# Substitutions in an antibody Fv against 5-carboxymethyl-2-hydroxymuconate isomerase

Target, the isomerase from Hyphomicrobiales: MEPEIDLRAIVDAVHRSAVDSDLFKIGGIRVRTLKHEIYKVADGNPENAFLHVRVAILEGRSVPDREKLGNMTIEAVDKLLAKARAKRGIALSVEVGEIDHNMSLKRNTLHSQGSAA

Starting Fv: VH: QVQLLQSGAELVRPGSSVKISCKASGYDDTNFSIHWVKQRPGQGLEWIGQIEVKFGYTHYNGNFRDKATLTADKSSSTAYMHLSSLTSEDSAVYFCARGDRLYPSENYWGQGTLVTVSA VL: DIQMTQSPASLSVSVGETVTITCRASENIDGELIWYQQKQGKSPQLLVYAASNLKDGVPSRFSGSGSGTQYSLKINSLQSEDFGSYYCQHYEMGTVTFGAGTKLEIK

Structure prediction before any mutation:
């Protein structure tokens, strides 16, 4: 049976939204999924489902930039849920949070060549 | 194959305004940005700004914030640039362009639109 | 914002010679640099992306190199069709920055 939600497509859409937002260096983008096996949504109907996307970005972006990122992300994910939405209630949410610059430590070789770091 | 087709040349008087278009064609349902670039005769390339066609978000070179207004029509995949309060300094060829940060070899330019501001 | 300093502003050279054009960024750009060729009366055309990758169809006599703040476009064995203007470009945080350009004239 084909899954109602294509998680690979969701990962690709979230990644593309991060790229298109122009708020990330490409080498700093990481997208991953976590599937919850035990949950209760809204009124508790076992057919209810949820999908939550948490986007973490370095502090220093303006509120409009973070709103842009959130809007682009939820729009891209929402259009991948049409099949599942036809069969069940789905709660979709996107949260954009900030990372404290001084608490973010990186050693990264995924950027374009020629970096001293 | 993506193509960018710009509207035709404009001959206008000082103090007037002009709106030029850039229509994107090809099979592409993703969000994309159209960039606008000015080139005066014998001069280099000067970036004006960009617009994301799907969402309408804009980003301007500060030197053009009071000169250029970028809009887009998502349904026709067409971007527009409105230039106001024209002077002879605005006489130039204006290009639209589209790139892709993940696939940088996908780099497309319109043919250019000549705007001539003459008394 | 990042500034791109391109040199020389112009060159007059003979067919068969080797030409080097440089572009210096005001800060590290991690190889995120594009080179364009523009023929008189035409739109710019992509030559090199990500500092060193030739676009398909560009002759192998063109090469891009560099890292950090310093980048070069080299043309070996110049041909008459290489006449025109060359621009470097960097893109960051929604902003495009062009070098001032290099006009290549063939003697």
């Amino acid at each position: 049976m084909e899954p109602e939600i294509d998680l690979r497509a969701i990962v690709d859409a979230v990644h593309r939204s991060a790229v298109d937002s122009d708020l990330f260096k490409i080498g700093g983008i990481r997208v991953r999924t976590l599937k919850h096996e035990i949950y209760k949504v809204a009124d508790g109907n076992p057919e209810n489902a949820f999908l939550h996307v948490r986007v973490a970005i370095l502090e220093g972006r303006s509120v409009p930039d973070r709103e842009k990122l959130g809007n682009m992300t939820i729009e891209a994910v929402d259009k991948l849920l049409a099949k599942a939405r036809a069969k069940r209630g789905i709660a979709l949410s996107v949260e954009v949070g900030e990372i404290d610059h001084n608490m973010s430590l990186k050693r990264n070789t995924l950027h374009s060549q020629g970096s001293a770091a | 194959q993506v193509q960018l087709l710009q509207s035709g040349a404009e001959l206008v008087r000082p103090g007037s305004s002009v709106k030029i278009s850039c229509k994107a064609s090809g099979y592409d349902d993703t969000n994309f940005s159209i960039h606008w670039v000015k080139q005066r005769p014998g001069q280099g390339l000067e970036w004006i700004g960009q617009i994301e066609v799907k969402f309408g978000y804009t980003h301007y070179n500060g030197n053009f914030r009071d000169k250029a207004t970028l809009t887009a029509d998502k349904s026709s995949s067409t971007a527009y640039m409105h230039l106001s309060s024209l002077t002879s300094e605005d006489s130039a060829v204006y290009f639209c362009a589209r790139g892709d940060r993940l696939y940088p070899s996908e780099n497309y330019w319109g043919q250019g639109t000549l705007v001539t501001v003459s008394a | 914002d990042i500034q791109m300093t391109q040199s020389p502003a112009s060159l007059s050279v003979s067919v068969g010679e080797t030409v080097t054009i440089t572009c210096r960024a005001s800060e590290n750009i991690d190889g995120e640099l594009i080179w364009y060729q523009q023929k008189q009366g035409k739109s710019p055309q992509l030559l090199v992306y990500a500092a060193s990758n030739l676009k398909d169809g560009v002759p192998s006599r063109f090469s891009g190199s560099g890292s950090g703040t310093q980048y070069s476009l080299k043309i070996n064995s110049l041909q008459s069709e290489d006449f025109g203007s060359y621009y470097c470009q960097h893109y960051e945080m929604g902003t495009v920055t062009f070098g001032a350009g290099t006009k290549l004239e063939i003697k």

Numbering runs sequentially along each chain. Antibody residues are marked heavy-chain or light-chain. All structures were modelled, and each call on whether binding rose, fell or held steady came from computation rather than measurement.

The site centred on a target helix carrying His15, Arg16 and Val19, and the following stretch through Ile26. In CDR-H3, heavy-chain Asp100 formed a salt bridge with target Arg16, and heavy-chain Leu102 lay against target His15, Arg16, Val19 and Ile26. Heavy-chain Arg101 paired with target Asp22, rested on Ile26 and hydrogen-bonded to the backbone of Val19 and Phe24. Light-chain Tyr91, Met93 and Asp30 met target Asp22, Leu23 and Lys25, respectively. In CDR-H2, heavy-chain Phe55 and Tyr57 covered a second target helix at Lys68, Asn71, Met72 and Glu75.

## CDR-H3 and the surrounding loops

Heavy-chain Ser105Trp, in CDR-H3, was expected to reduce affinity sharply. The serine had no stable contact with the target, and the mutant could not be placed reliably. The much larger indole may have disturbed the loop in this sequence context.

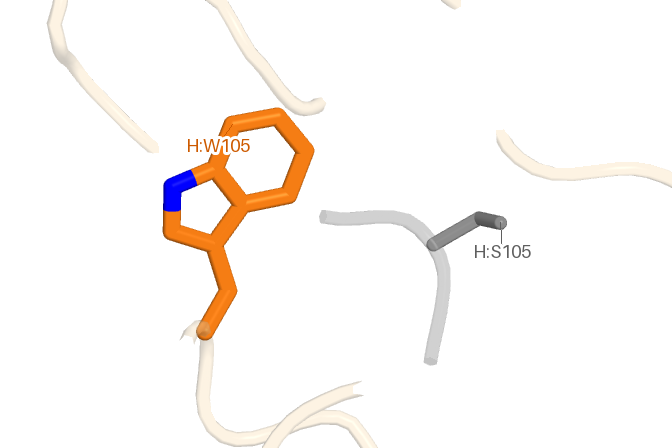
Heavy-chain Ser105Trp overlaid on the earlier pose, with the old side chain gray and the new one orange; target residues, blue in other close-ups, are too distant to appear. Each close-up shows one of several predicted models, with close polar atoms joined by dashes; a bond that most other predictions lack is treated as absent in the text.

Heavy-chain Asp29Glu, in CDR-H1, left predicted affinity about the same. The aspartate had only grazed target Lys79, and the glutamate found no lasting partner, although light-chain Asp30 gained contact with target His111. Keeping the charge at a peripheral position plausibly changed little. The starting Fv remained the current lead.

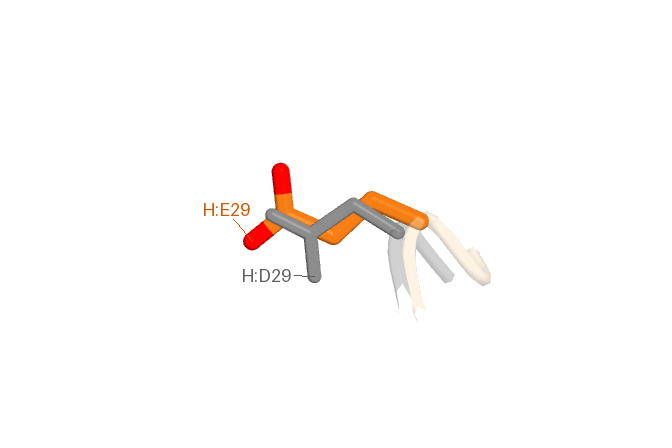
Heavy-chain Asp29Glu, with no target residue near enough to show.

Heavy-chain Leu102Tyr/light-chain Gly94Ala, in CDR-H3 and CDR-L3, gave a large predicted loss. The leucine had occupied the patch around target Val19 and Ile26, while the glycine had brushed target Asp22. No dependable pose emerged. A bulky phenol may have fitted the patch poorly, or the added methyl may have strained CDR-L3; the two effects could not be separated.

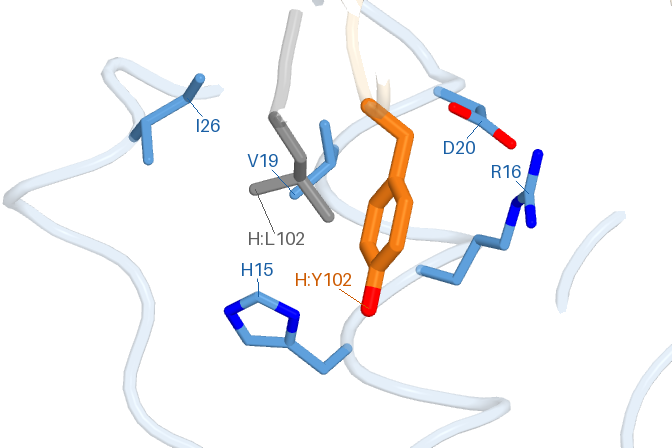
Heavy-chain Leu102Tyr beside target His15, Arg16, Val19, Asp20 and Ile26.

For heavy-chain Glu52Thr/Leu102Ile, the predicted effect was negative. The glutamate, in CDR-H2, had no regular target partner, whereas the leucine was central to the packing. Isoleucine keeps the hydrophobicity but branches closer to the backbone, so shape may have mattered. That reading stayed tentative, since the mutant's placement was uncertain and the threonine could also have contributed.

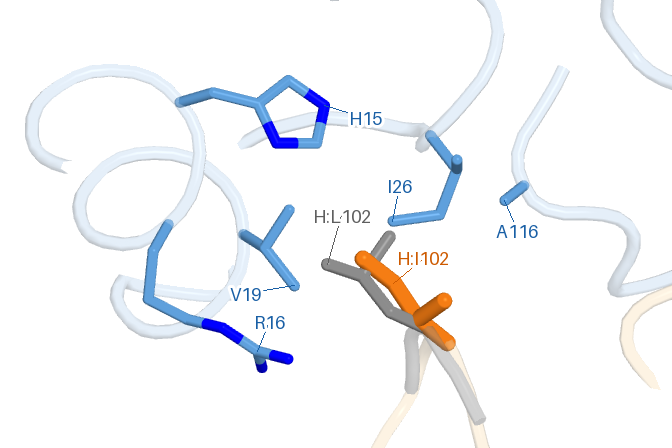
Heavy-chain Leu102Ile with target His15, Arg16, Val19, Ile26 and Ala116.

Heavy-chain Tyr103Pro was expected to be a much weaker binder. The tyrosine had made only glancing contact with target Arg16, and modelling did not settle on a bound arrangement for the mutant. Proline restricts the backbone and removes its amide hydrogen, so it may have distorted the neighbouring CDR-H3 contact residues.

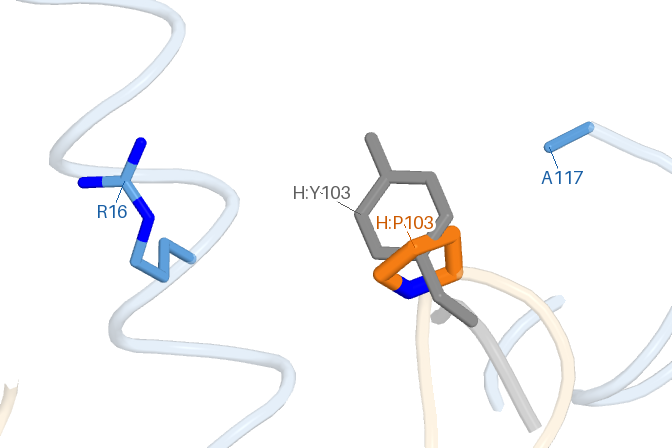
Heavy-chain Tyr103Pro near target Arg16 and Ala117.

## CDR-H2 and the light-chain framework

Heavy-chain Glu52Arg/light-chain Tyr49Trp was expected to enhance affinity. Neither original residue had engaged the target consistently. The arginine formed a salt bridge with target Asp20, hydrogen-bonded to its backbone and lay against both Asp20 and Met72. The framework tryptophan reached Gly114 in the target's C-terminal tail, and heavy-chain Asn31 gained a hydrogen bond to target Asp20.

Replacing an acid with a long, positive side chain near an aspartate made electrostatic sense, though this mutant alone could not apportion the credit. Both substitutions were carried into the current lead.

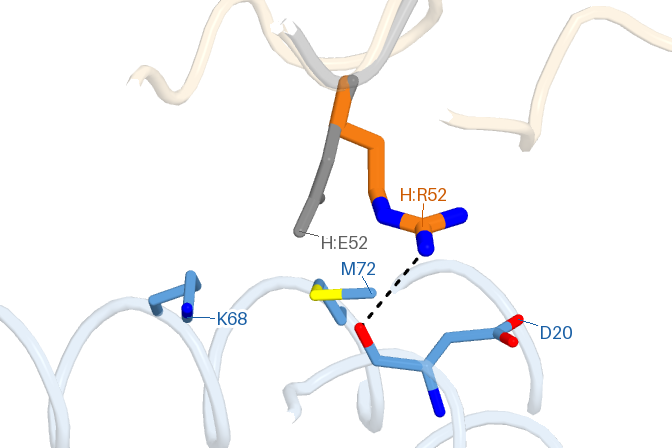
Heavy-chain Glu52Arg with target Asp20, Lys68 and Met72.

## The flanks of CDR-H3, and CDR-L1

Heavy-chain Ser105Trp/light-chain Leu33Phe was expected to hurt binding badly. Neither the serine nor the CDR-L1 leucine had held a target contact, and the mutant yielded no trustworthy pose. Contacts therefore offered no explanation, although added bulk could have upset packing within the Fv.

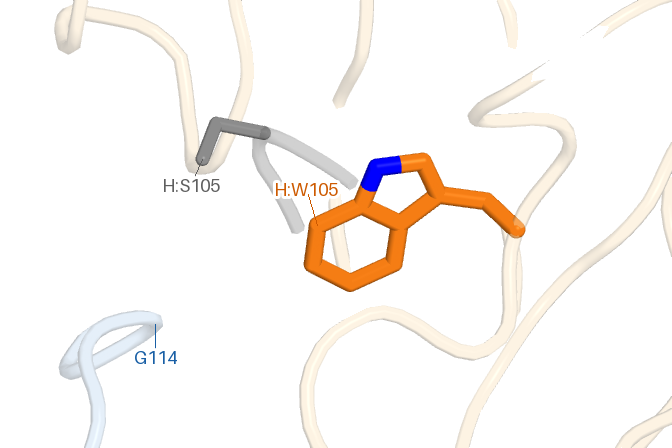
Heavy-chain Ser105Trp overlaid on the earlier pose, near target Gly114.

Heavy-chain Gly99Phe/Ser105Trp produced a predicted gain, and both substitutions joined the current lead. Neither position contacted the target steadily before or after. Heavy-chain Asn31 lost its hydrogen bond to target Asp20, and heavy-chain Arg101 and Leu102 lost their packing against target Val19, so the contacts did not account for the gain.

The tryptophan had twice featured in large predicted losses while heavy-chain position 99 was glycine. One inference was that the two aromatic residues together supported a favourable loop shape, but the phenylalanine was never tried alone.

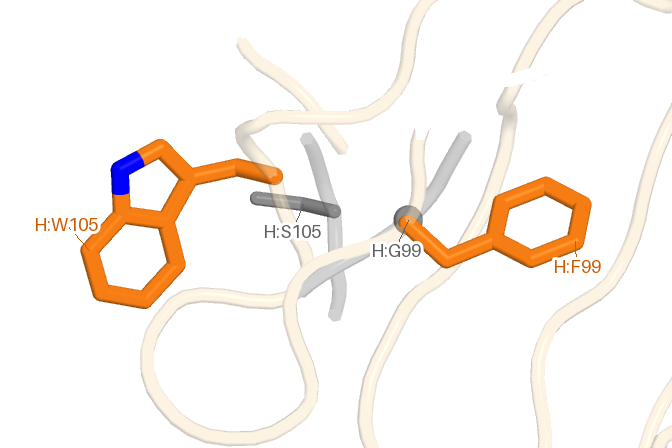
Heavy-chain Gly99Phe/Ser105Trp, with no target residue within drawing range.

Heavy-chain Asp100Ser had a strongly negative predicted effect. The salt bridge to target Arg16 disappeared, and the short, neutral serine put nothing in its place. Heavy-chain Leu102 regained contact with target Val19, evidently without compensating. As a single substitution, this pointed to the charge pair as an important anchor.

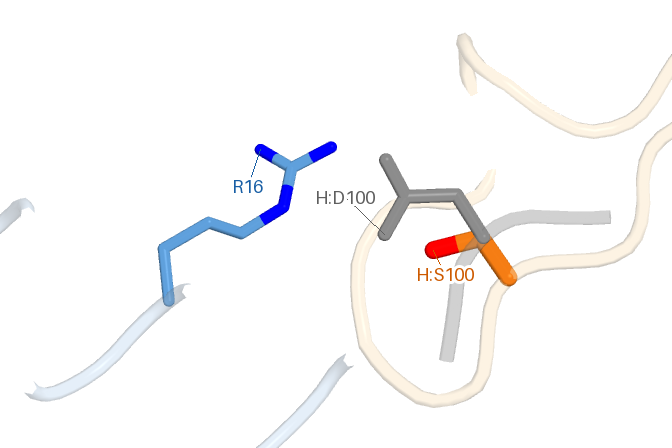
Heavy-chain Asp100Ser opposite target Arg16.

Light-chain Leu33Phe, on its own, was expected to help and was kept in the current lead. Neither side chain had a persistent target contact. However, heavy-chain Arg101 and Leu102 both recovered their packing against target Val19, and heavy-chain Tyr103 settled against target Ala117. The phenylalanine may have acted indirectly, adjusting how the light chain supported CDR-H3. Its earlier appearance in a predicted loss, before heavy-chain Phe99 was present, suggested that the surrounding sequence mattered.

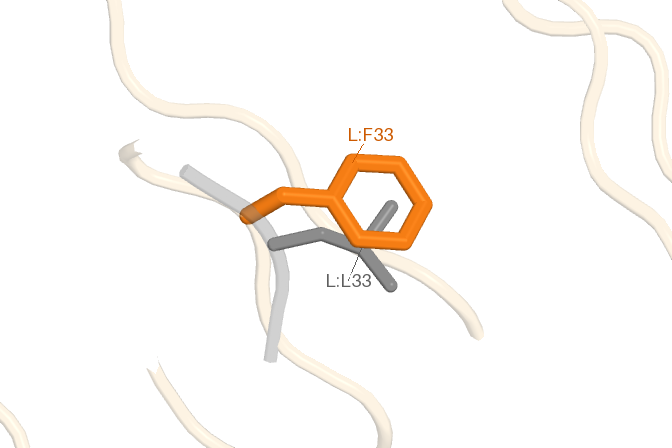
Light-chain Leu33Phe, with no target residue close enough to appear.

## CDR-H3 at the target's tail

Heavy-chain Tyr103Trp made no appreciable difference to predicted affinity. Packing against target Ala117 gave way to a faint contact with target Arg16. The larger ring apparently offered no net advantage, and the tyrosine stayed.

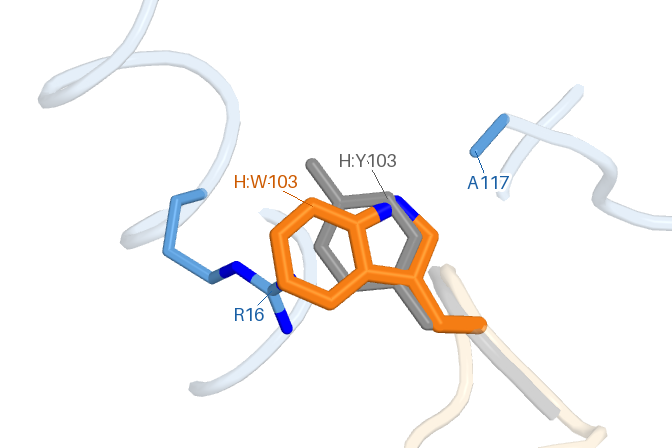
Heavy-chain Tyr103Trp with target Arg16 and Ala117.

With heavy-chain Trp105Tyr, the predicted effect was neutral. The tryptophan had skimmed target Ala117, and the tyrosine similarly skimmed Ala116. The backbone of heavy-chain Leu102 gained hydrogen bonds to target Ser115 and the Ala116 backbone, while heavy-chain Tyr103 gained packing against target Ala116. Extra contacts with a probably mobile tail seemed to be worth little. Either aromatic residue served in this background, and the current lead kept tryptophan.

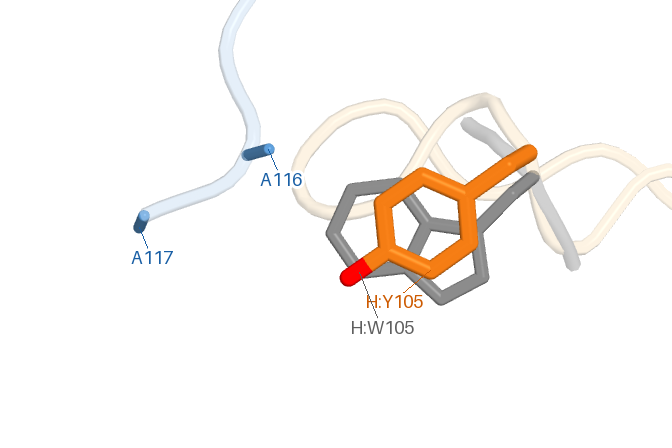
Heavy-chain Trp105Tyr beside target Ala116 and Ala117.

## Around target Arg16, Asp20 and Asp22

Heavy-chain Asp100Ser/light-chain Gly94Phe was expected to reduce affinity greatly. It removed the acid that paired with target Arg16 and introduced a large ring where glycine had just reached target Asp22. No reliable complex was obtained. The serine alone had already caused a large predicted loss, so the phenylalanine's own effect remained unknown.

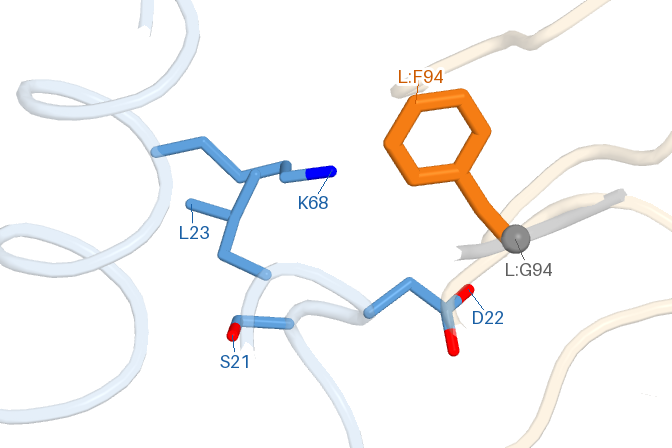
Light-chain Gly94Phe overlaid on the earlier pose, with target Ser21, Asp22, Leu23 and Lys68.

Heavy-chain Arg52Glu, a return to the starting residue, was expected to be a weaker binder. The salt bridge and backbone hydrogen bond to target Asp20 vanished, along with packing against Asp20 and Met72. A new hydrogen bond from the heavy-chain Leu102 backbone to target Ser115 did not make up for them. Because light-chain Trp49 remained, this mutant isolated a predicted benefit of the arginine, consistent with charge complementarity.

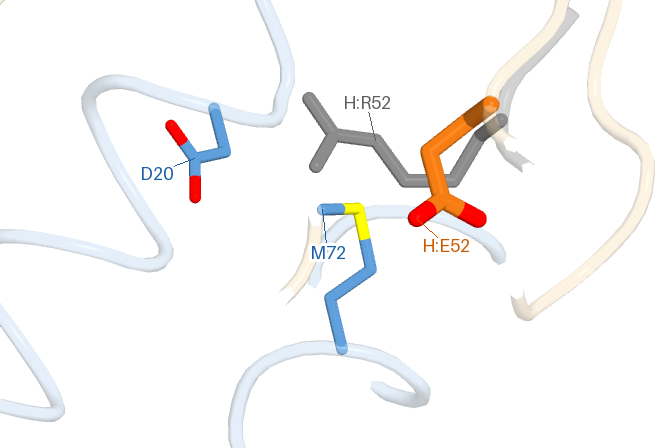
Heavy-chain Arg52Glu next to target Asp20 and Met72.

Heavy-chain Tyr103Leu was expected to bind about as well as the current lead and was not adopted. Like tryptophan, leucine gave up the contact with target Ala117 and only brushed Arg16. An aromatic ring thus seemed unnecessary, which supported reading the earlier proline result as a backbone effect.

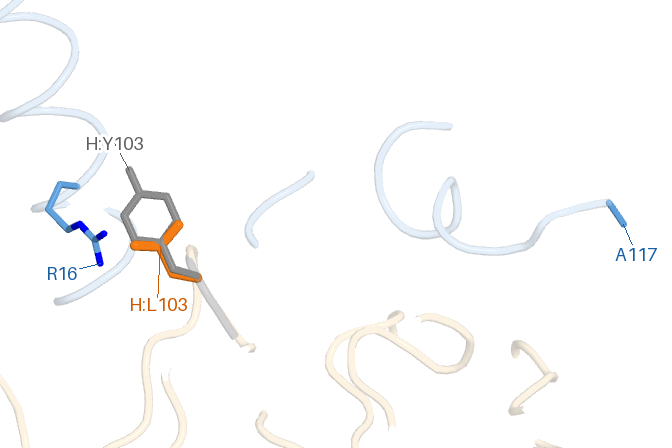
Heavy-chain Tyr103Leu near target Arg16 and Ala117.

Heavy-chain Arg101Lys/light-chain Tyr91Ala brought a predicted loss. Lysine kept the salt bridge to target Asp22 and the packing against Val19 and Ile26, but the hydrogen bonds to the Val19 and Phe24 backbone and to Ser115 were gone. Alanine lost the tyrosine's hydrogen bond and packing with target Asp22.

Elsewhere, heavy-chain Arg52 lost its hydrogen bond to the target Asp20 backbone, heavy-chain Tyr103 left target Ala117, and light-chain Glu32 left target Ile26. Preserving the charge pair was apparently insufficient, though either substitution could have been responsible.

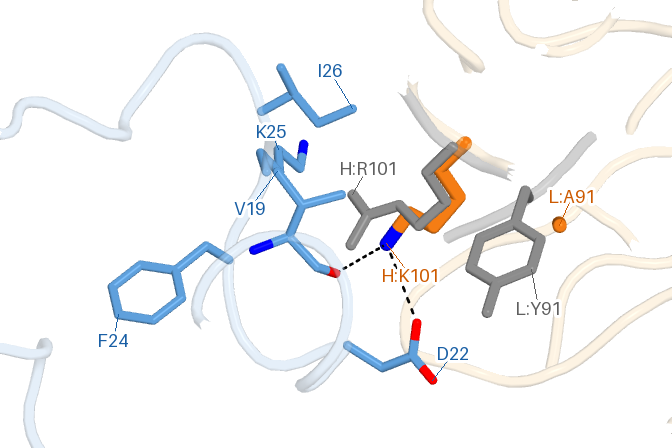
Heavy-chain Arg101Lys/light-chain Tyr91Ala with target Val19, Asp22, Phe24, Lys25 and Ile26.

Heavy-chain Arg101Lys/Tyr103Glu was expected to hurt binding. The glutamate traded contact with target Ala117 for a salt bridge to Arg16. Lysine retained the bridge to target Asp22 and both the packing and backbone hydrogen bond at Val19, but lost the contacts with Phe24, Ile26 and Ser115. Again, heavy-chain Arg52 lost its bond to the target Asp20 backbone, and light-chain Glu32 parted from target Ile26.

Both lysine mutants suggested that arginine's broad guanidinium group joined several partners in a way a single amine could not, although lysine was never tested alone.

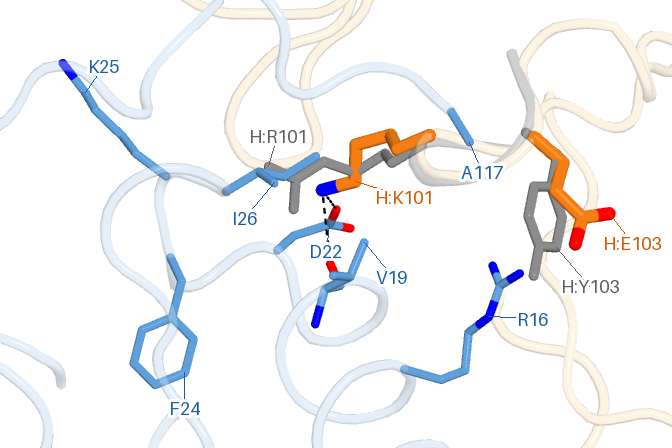
Heavy-chain Arg101Lys/Tyr103Glu with target Arg16, Val19, Asp22, Phe24, Lys25, Ile26 and Ala117.

## The interface as a whole

The best design combined heavy-chain Glu52Arg/Gly99Phe/Ser105Trp with light-chain Leu33Phe/Tyr49Trp. It was expected to be a much stronger binder than the starting Fv, and its interface was modelled with confidence.

Final Fv: VH: QVQLLQSGAELVRPGSSVKISCKASGYDDTNFSIHWVKQRPGQGLEWIGQIRVKFGYTHYNGNFRDKATLTADKSSSTAYMHLSSLTSEDSAVYFCARFDRLYPWENYWGQGTLVTVSA VL: DIQMTQSPASLSVSVGETVTITCRASENIDGEFIWYQQKQGKSPQLLVWAASNLKDGVPSRFSGSGSGTQYSLKINSLQSEDFGSYYCQHYEMGTVTFGAGTKLEIK

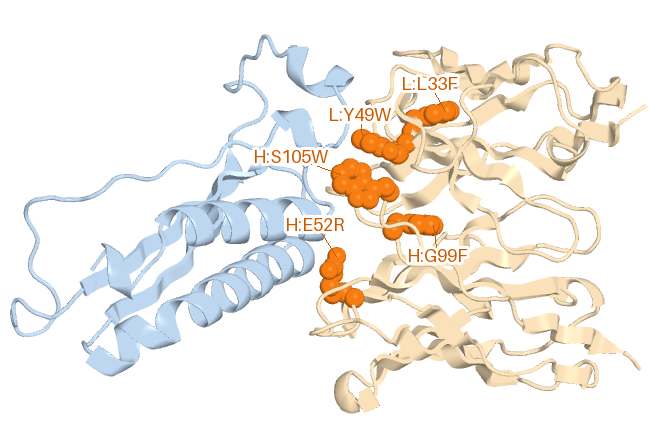
The final complex, with the target pale blue, the Fv pale orange and the side chains that differ from the start as orange spheres.

The predictions favoured a binder that matched the charges along the target's first contact helix and adjoining loop: heavy-chain Asp100 against target Arg16, heavy-chain Arg52 against target Asp20, and heavy-chain Arg101, aided by light-chain Tyr91, against target Asp22. Single substitutions supported the first two pairings. Evidence for the third, and for leucine at heavy-chain 102 against target Val19, came from double mutants. The rings of heavy-chain Phe55 and Tyr57 covered the second helix, and light-chain Met93 covered target Leu23, but these were never varied.

Behind the contact surface, the models favoured phenylalanine at heavy-chain 99 together with tryptophan or tyrosine at 105 and, in that setting, phenylalanine at light-chain 33. Heavy-chain 103 accepted tyrosine, tryptophan or leucine, and further contacts with the target's tail brought no clear benefit by themselves. The predictions argued against removing the charge pairs, placing proline at heavy-chain 103, or introducing heavy-chain Trp105 while position 99 was still glycine. Less firmly, they disfavoured reshaping heavy-chain Leu102 or treating lysine as a substitute for heavy-chain Arg101.